Q: The target is a Comamonadaceae protein containing a co-chaperone DjlA N-terminal domain, and the binder is a nanobody.

Target sequence, possibly a single domain: MRSYPCNSPRAAARVVALTALADGHISPSELGALDRLEAAARLGLSSAELQQVVQHLSEDLVATAYAQWGTACQIDPAVLQSLMAEVTDPALRVVTLELCAQVAQADFHVTDAEHGLVRTASRRWSLDDPLLQPPR

Starting nanobody: QVQLVESGGGMVQPGGSLRLSCAASGFTFSNYLMSWVRRAPGKGPEWVSVISGSTGIASYADSVEGRFTISRDNAKNTLYLQMNSLKPEDTALYYCARYKRLDYSGPDYWGQGTQVTVSS

Where do they meet?

A: At a mostly helical site, where the target's nonpolar P90, A91, V94 and V95 lie near its charged E98 and R42. Numbering is sequential along each chain, with no antibody scheme. All structures and outcomes here are computed predictions, unchecked by experiment.

Q: Each trial mutates the incumbent, the best nanobody so far. Is binding better after I to L at position 57, in CDR2?

A: Not better; it is predicted to be about the same, so I57 stays. Leucine keeps the target's V94, L97 and L127, trading E98 and P130 for D128. Either branched side chain seems to suit this largely greasy patch.

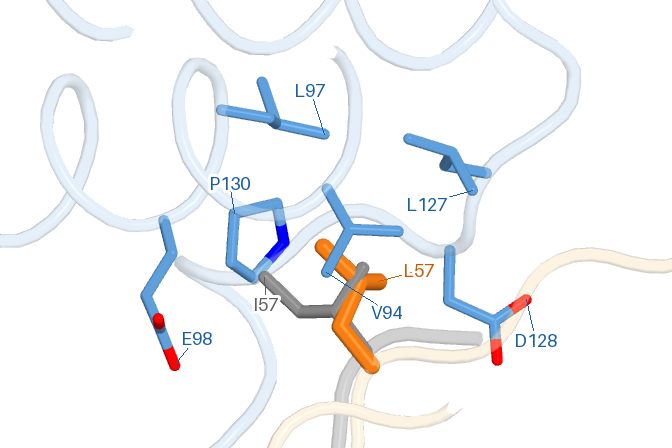
I to L at position 57, with the old side chain gray, the new one orange and target V94, L97, L127 and D128 blue. Throughout, dashed lines are the polar contacts of just the one model drawn; some don't hold up in repeat predictions, and the text doesn't count them.

Q: Is V to M at position 50, in CDR2, worth synthesizing for tighter binding?

A: Probably not; predicted binding looks unchanged, and V50 stays. Methionine adds target V94 to valine's contacts with P90 and A91, but binder L33 loses target V95, perhaps cancelling the gain.

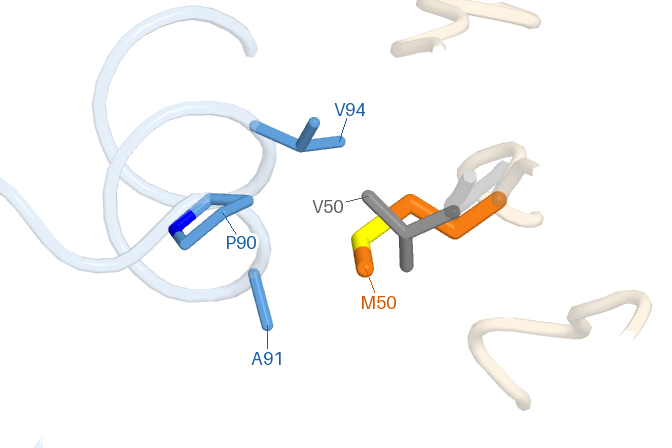
V to M at position 50, with target P90, A91 and V94.

Q: Would L to E at position 102, in CDR3, make a stronger or weaker binder?

A: Weaker, by prediction. Leucine only grazes target A41 and R42, and the glutamate variant cannot be placed reliably, so contacts don't explain the drop.

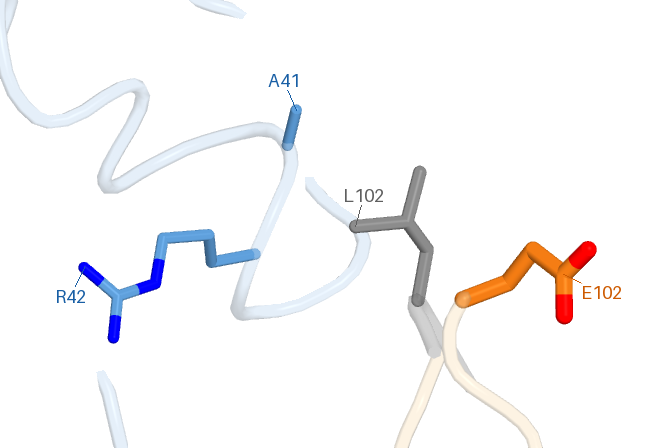
L to E at position 102, overlaid on the incumbent's pose beside target A41 and R42.

Q: Does S to M at position 59, in CDR2, improve binding?

A: No, it is predicted to be worse. Serine lightly brushes target P90, V94, W125 and L127. The variant's pose is uncertain; possibly a long side chain lacks room here.

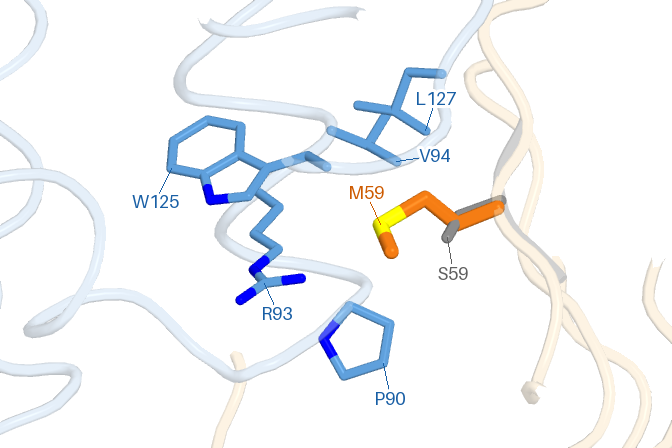
S to M at position 59, with target P90, V94, W125 and L127.

Q: Is Y to A at position 104, in CDR3, worth making?

A: No, it is expected to bind worse. Tyrosine hydrogen-bonds to the target's R42 backbone and rests against L92 and V95. Alanine lacks both hydroxyl and ring, which may be why no dependable pose emerges.

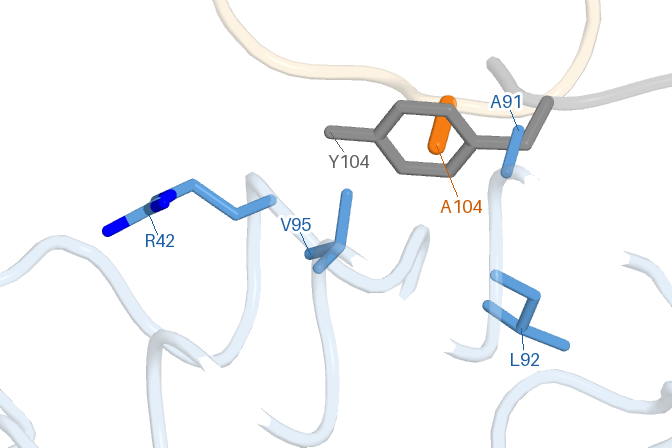
Y to A at position 104, with target R42, L92 and V95.

Q: Stronger or weaker with I to M at position 57?

A: Weaker in the prediction, with no trustworthy placement. Since leucine is tolerated, the patch around target V94, L97 and L127 may prefer a branched side chain to a long, flexible one.

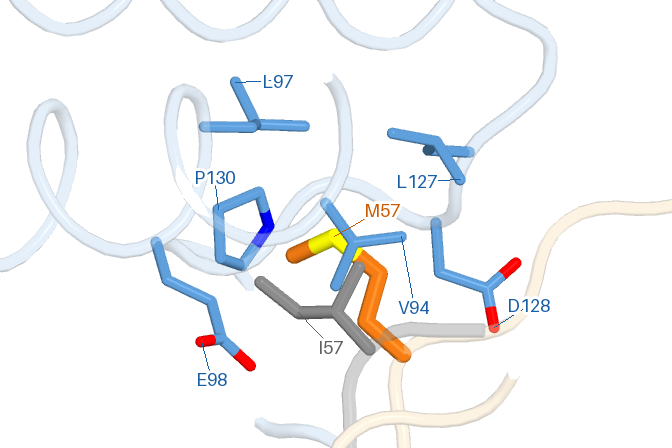
I to M at position 57, with target V94, L97 and L127.

Q: Is binding better after S to Q at position 54, in CDR2?

A: Better, yes, as modelled, and this becomes the incumbent. Serine's hydrogen bond to target E98 gives way to packing against that residue. The longer glutamine may cover more of it while staying polar.

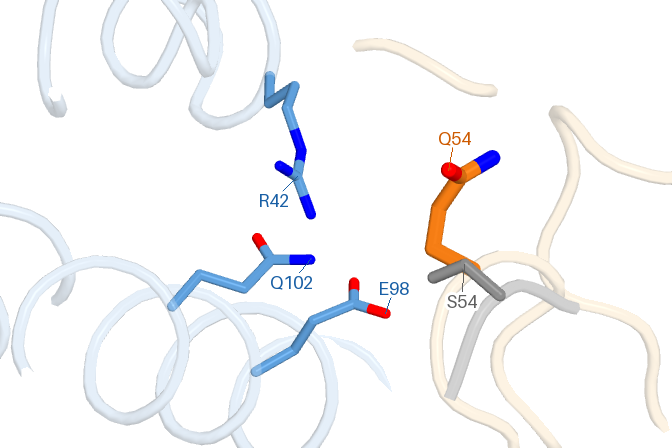
S to Q at position 54, with target R42, E98 and Q102.

Q: Would you synthesize Y to I at position 99, in CDR3?

A: No, predicted binding is worse. Tyrosine lies against target A91, which isoleucine hardly reaches. Binder L33 picks up target V94, but apparently that cannot replace the ring.

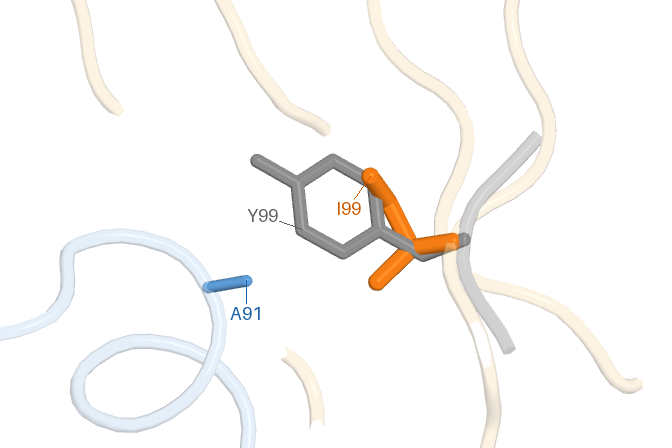
Y to I at position 99, with target A91.

Q: Would you call V to Y at position 50 stronger or weaker?

A: Weaker, as computed. In the incumbent, valine meets target P90; tyrosine adds A91, while binder L33 and S52 gain packing on target V94 and E98 respectively. Those gains don't explain the loss, though a rigid ring may fit less comfortably than valine or methionine.

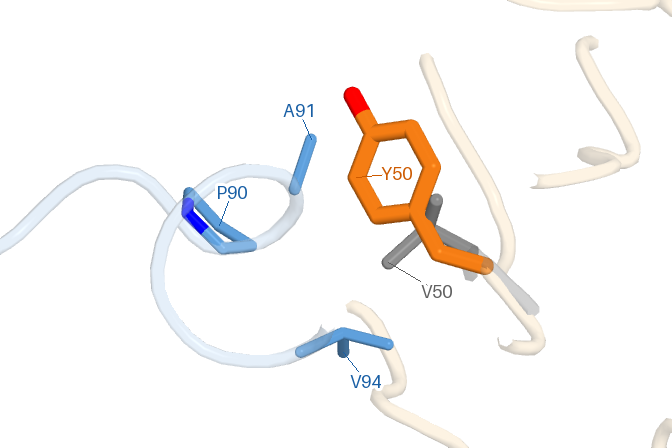
V to Y at position 50, with target P90, A91 and V94.

Q: Does binding improve with S to L at position 52, in CDR2?

A: No, it is predicted to be far worse, with no reliable pose. Serine hydrogen-bonds to target E98. Leucine cannot, and its bulk probably crowds the site.

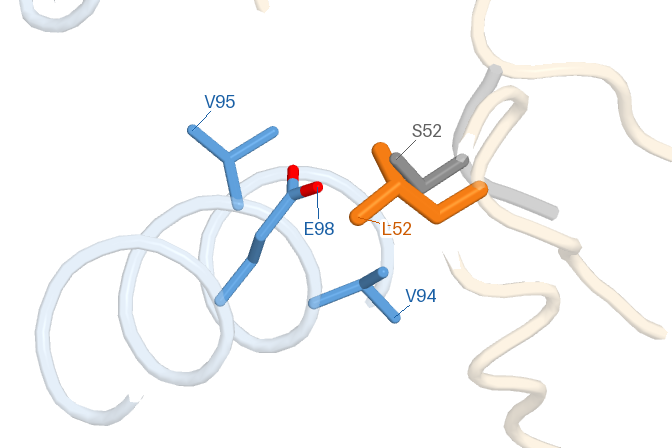
S to L at position 52, with target V94, V95 and E98.

Q: Is T to L at position 55, in CDR2, worth synthesizing?

A: Yes, likely: predicted binding is far better, making this the incumbent. Leucine gives up threonine's side-chain hydrogen bond to target E98, keeps the backbone bond and packing there, and reaches target Q102. Binder L33, V50 and S52 also settle against target V94, so closer packing seems to outweigh the lost bond.

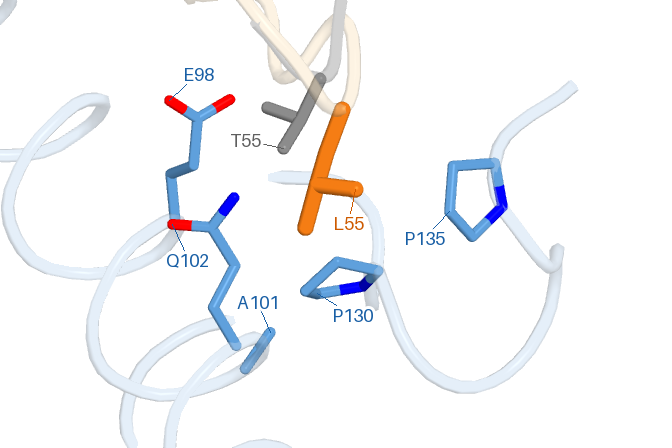
T to L at position 55, with target E98, A101 and Q102.

Q: With L to H at position 55, is the binder stronger or weaker?

A: Weaker, the prediction says. Histidine keeps leucine's contacts, adds target A101 and P130, and hydrogen-bonds to target Q105. However, binder V50 loses target P90 and V94, and binder S52 also loses V94. The local gains may come at the expense of the nonpolar patch.

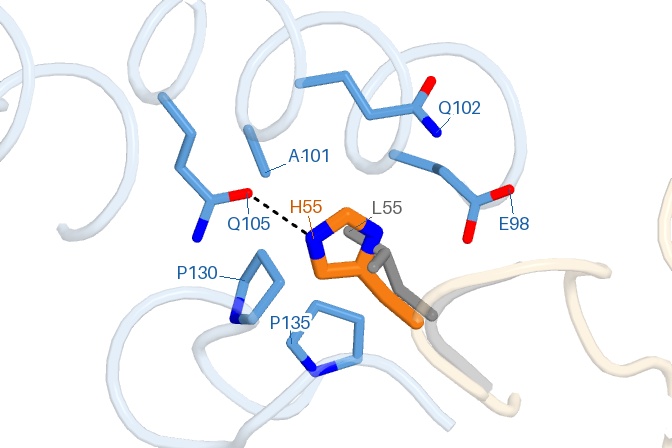
L to H at position 55, with target E98, Q102, Q105 and P130.

Q: Is binding better after L to G at position 102, or not?

A: Better, by prediction, and it becomes the incumbent. Leucine's packing on target A41 is replaced by a backbone-to-backbone hydrogen bond with R42. Binder R101 gains packing on target R42, and binder Y104 on target A91 and L92, although binder V50 and S52 lose target P90 and V94 respectively. Glycine's flexibility may let CDR3 sit closer than leucine or glutamate allows.

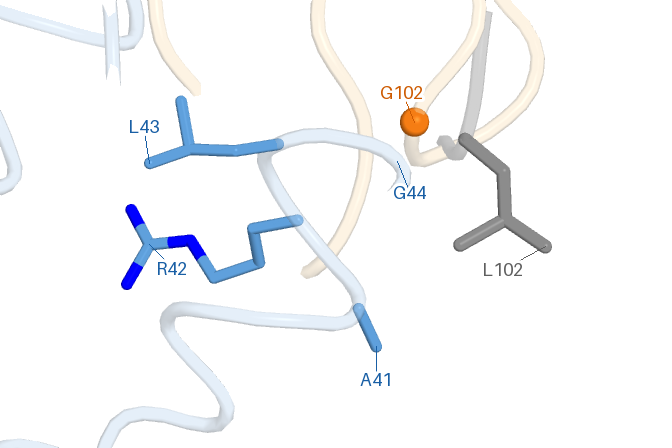
L to G at position 102, with target A41, R42, L43 and G44.

Q: Is L to W at position 33, in CDR1, worth making?

A: No, it is expected to bind far worse. Leucine covers target A91, V94 and V95. Tryptophan keeps only V95 and meets target R42, whose backbone bond with binder G102 disappears. The large ring probably disturbs how CDR3 sits.

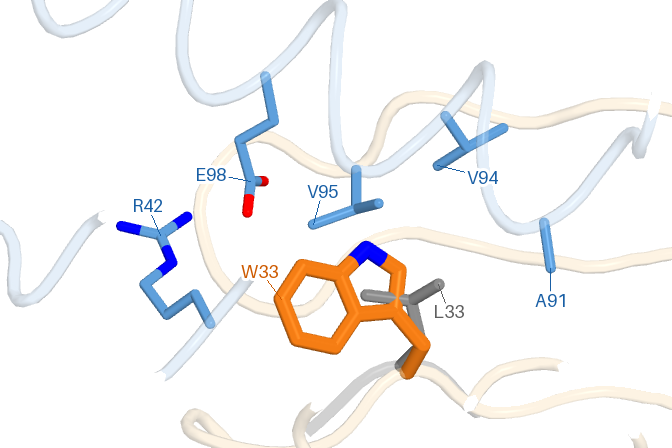
L to W at position 33, with target R42, A91, V94 and V95.

Q: Would S to H at position 52 bind more strongly or more weakly?

A: Far more weakly, as modelled. Histidine still hydrogen-bonds to target E98 and adds V94 and V95, but binder G102 loses its bond to target R42, and binder Y104 leaves target A91. Taken with leucine's result, this suggests that small size matters here.

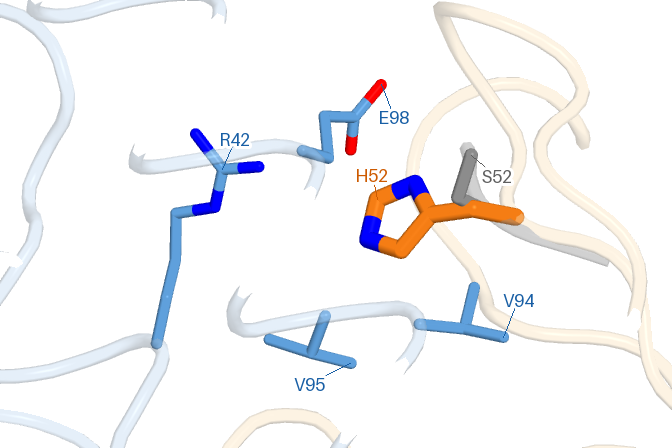
S to H at position 52, with target R42, V94, V95 and E98.

Q: Does L to V at position 55 improve binding?

A: No, predicted binding is comparable, so L55 stays. Valine keeps the same contacts with target E98 and Q102, while binder Q54 swaps packing on E98 for a hydrogen bond to Q102. Either aliphatic side chain appears to serve better than polar threonine or histidine.

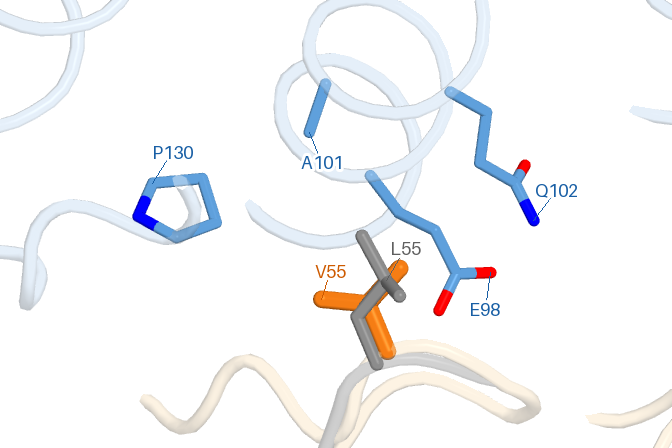
L to V at position 55, with target E98 and Q102.

Q: Which design is best overall?

A: The one combining S to Q at position 54, T to L at position 55 and L to G at position 102. It is predicted to bind far better than the start, with a confidently modelled interface.

Its sequence: QVQLVESGGGMVQPGGSLRLSCAASGFTFSNYLMSWVRRAPGKGPEWVSVISGQLGIASYADSVEGRFTISRDNAKNTLYLQMNSLKPEDTALYYCARYKRGDYSGPDYWGQGTQVTVSS

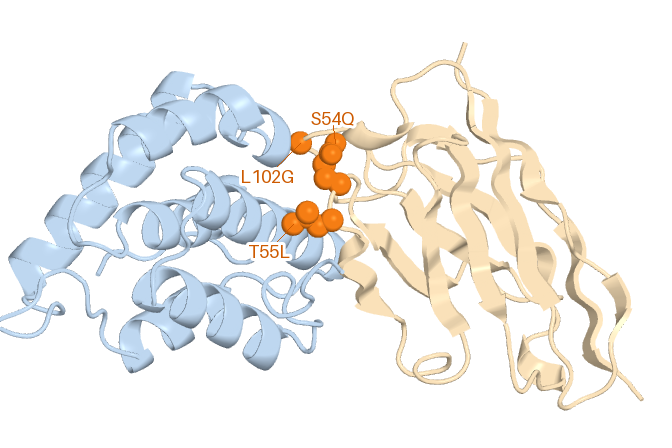
The final complex, with the target pale blue, the binder pale orange and the mutated side chains as orange spheres.

Q: What does this target want from a binder?

A: The predictions favor moderately sized nonpolar side chains at binder positions 33, 50 and 57, covering the surface around target V94, with framework W47 against target P90. Around target E98, they favor a small serine at binder position 52, glutamine at 54, and leucine or valine at 55.

In CDR3, they favor tyrosines at 99 and 104 and glycine at 102, with G102 and Y104 bonding to the target's R42 backbone. Binder R101 forms a salt bridge with target E38 but sits near the like-charged R42, and no trial tests its value.

They argue against rings at binder positions 33 and 50, bulk at 52, histidine at 55, methionine at 57 or 59, and glutamate at 102. Extra contacts at one position are a poor guide when the rest of the interface loosens.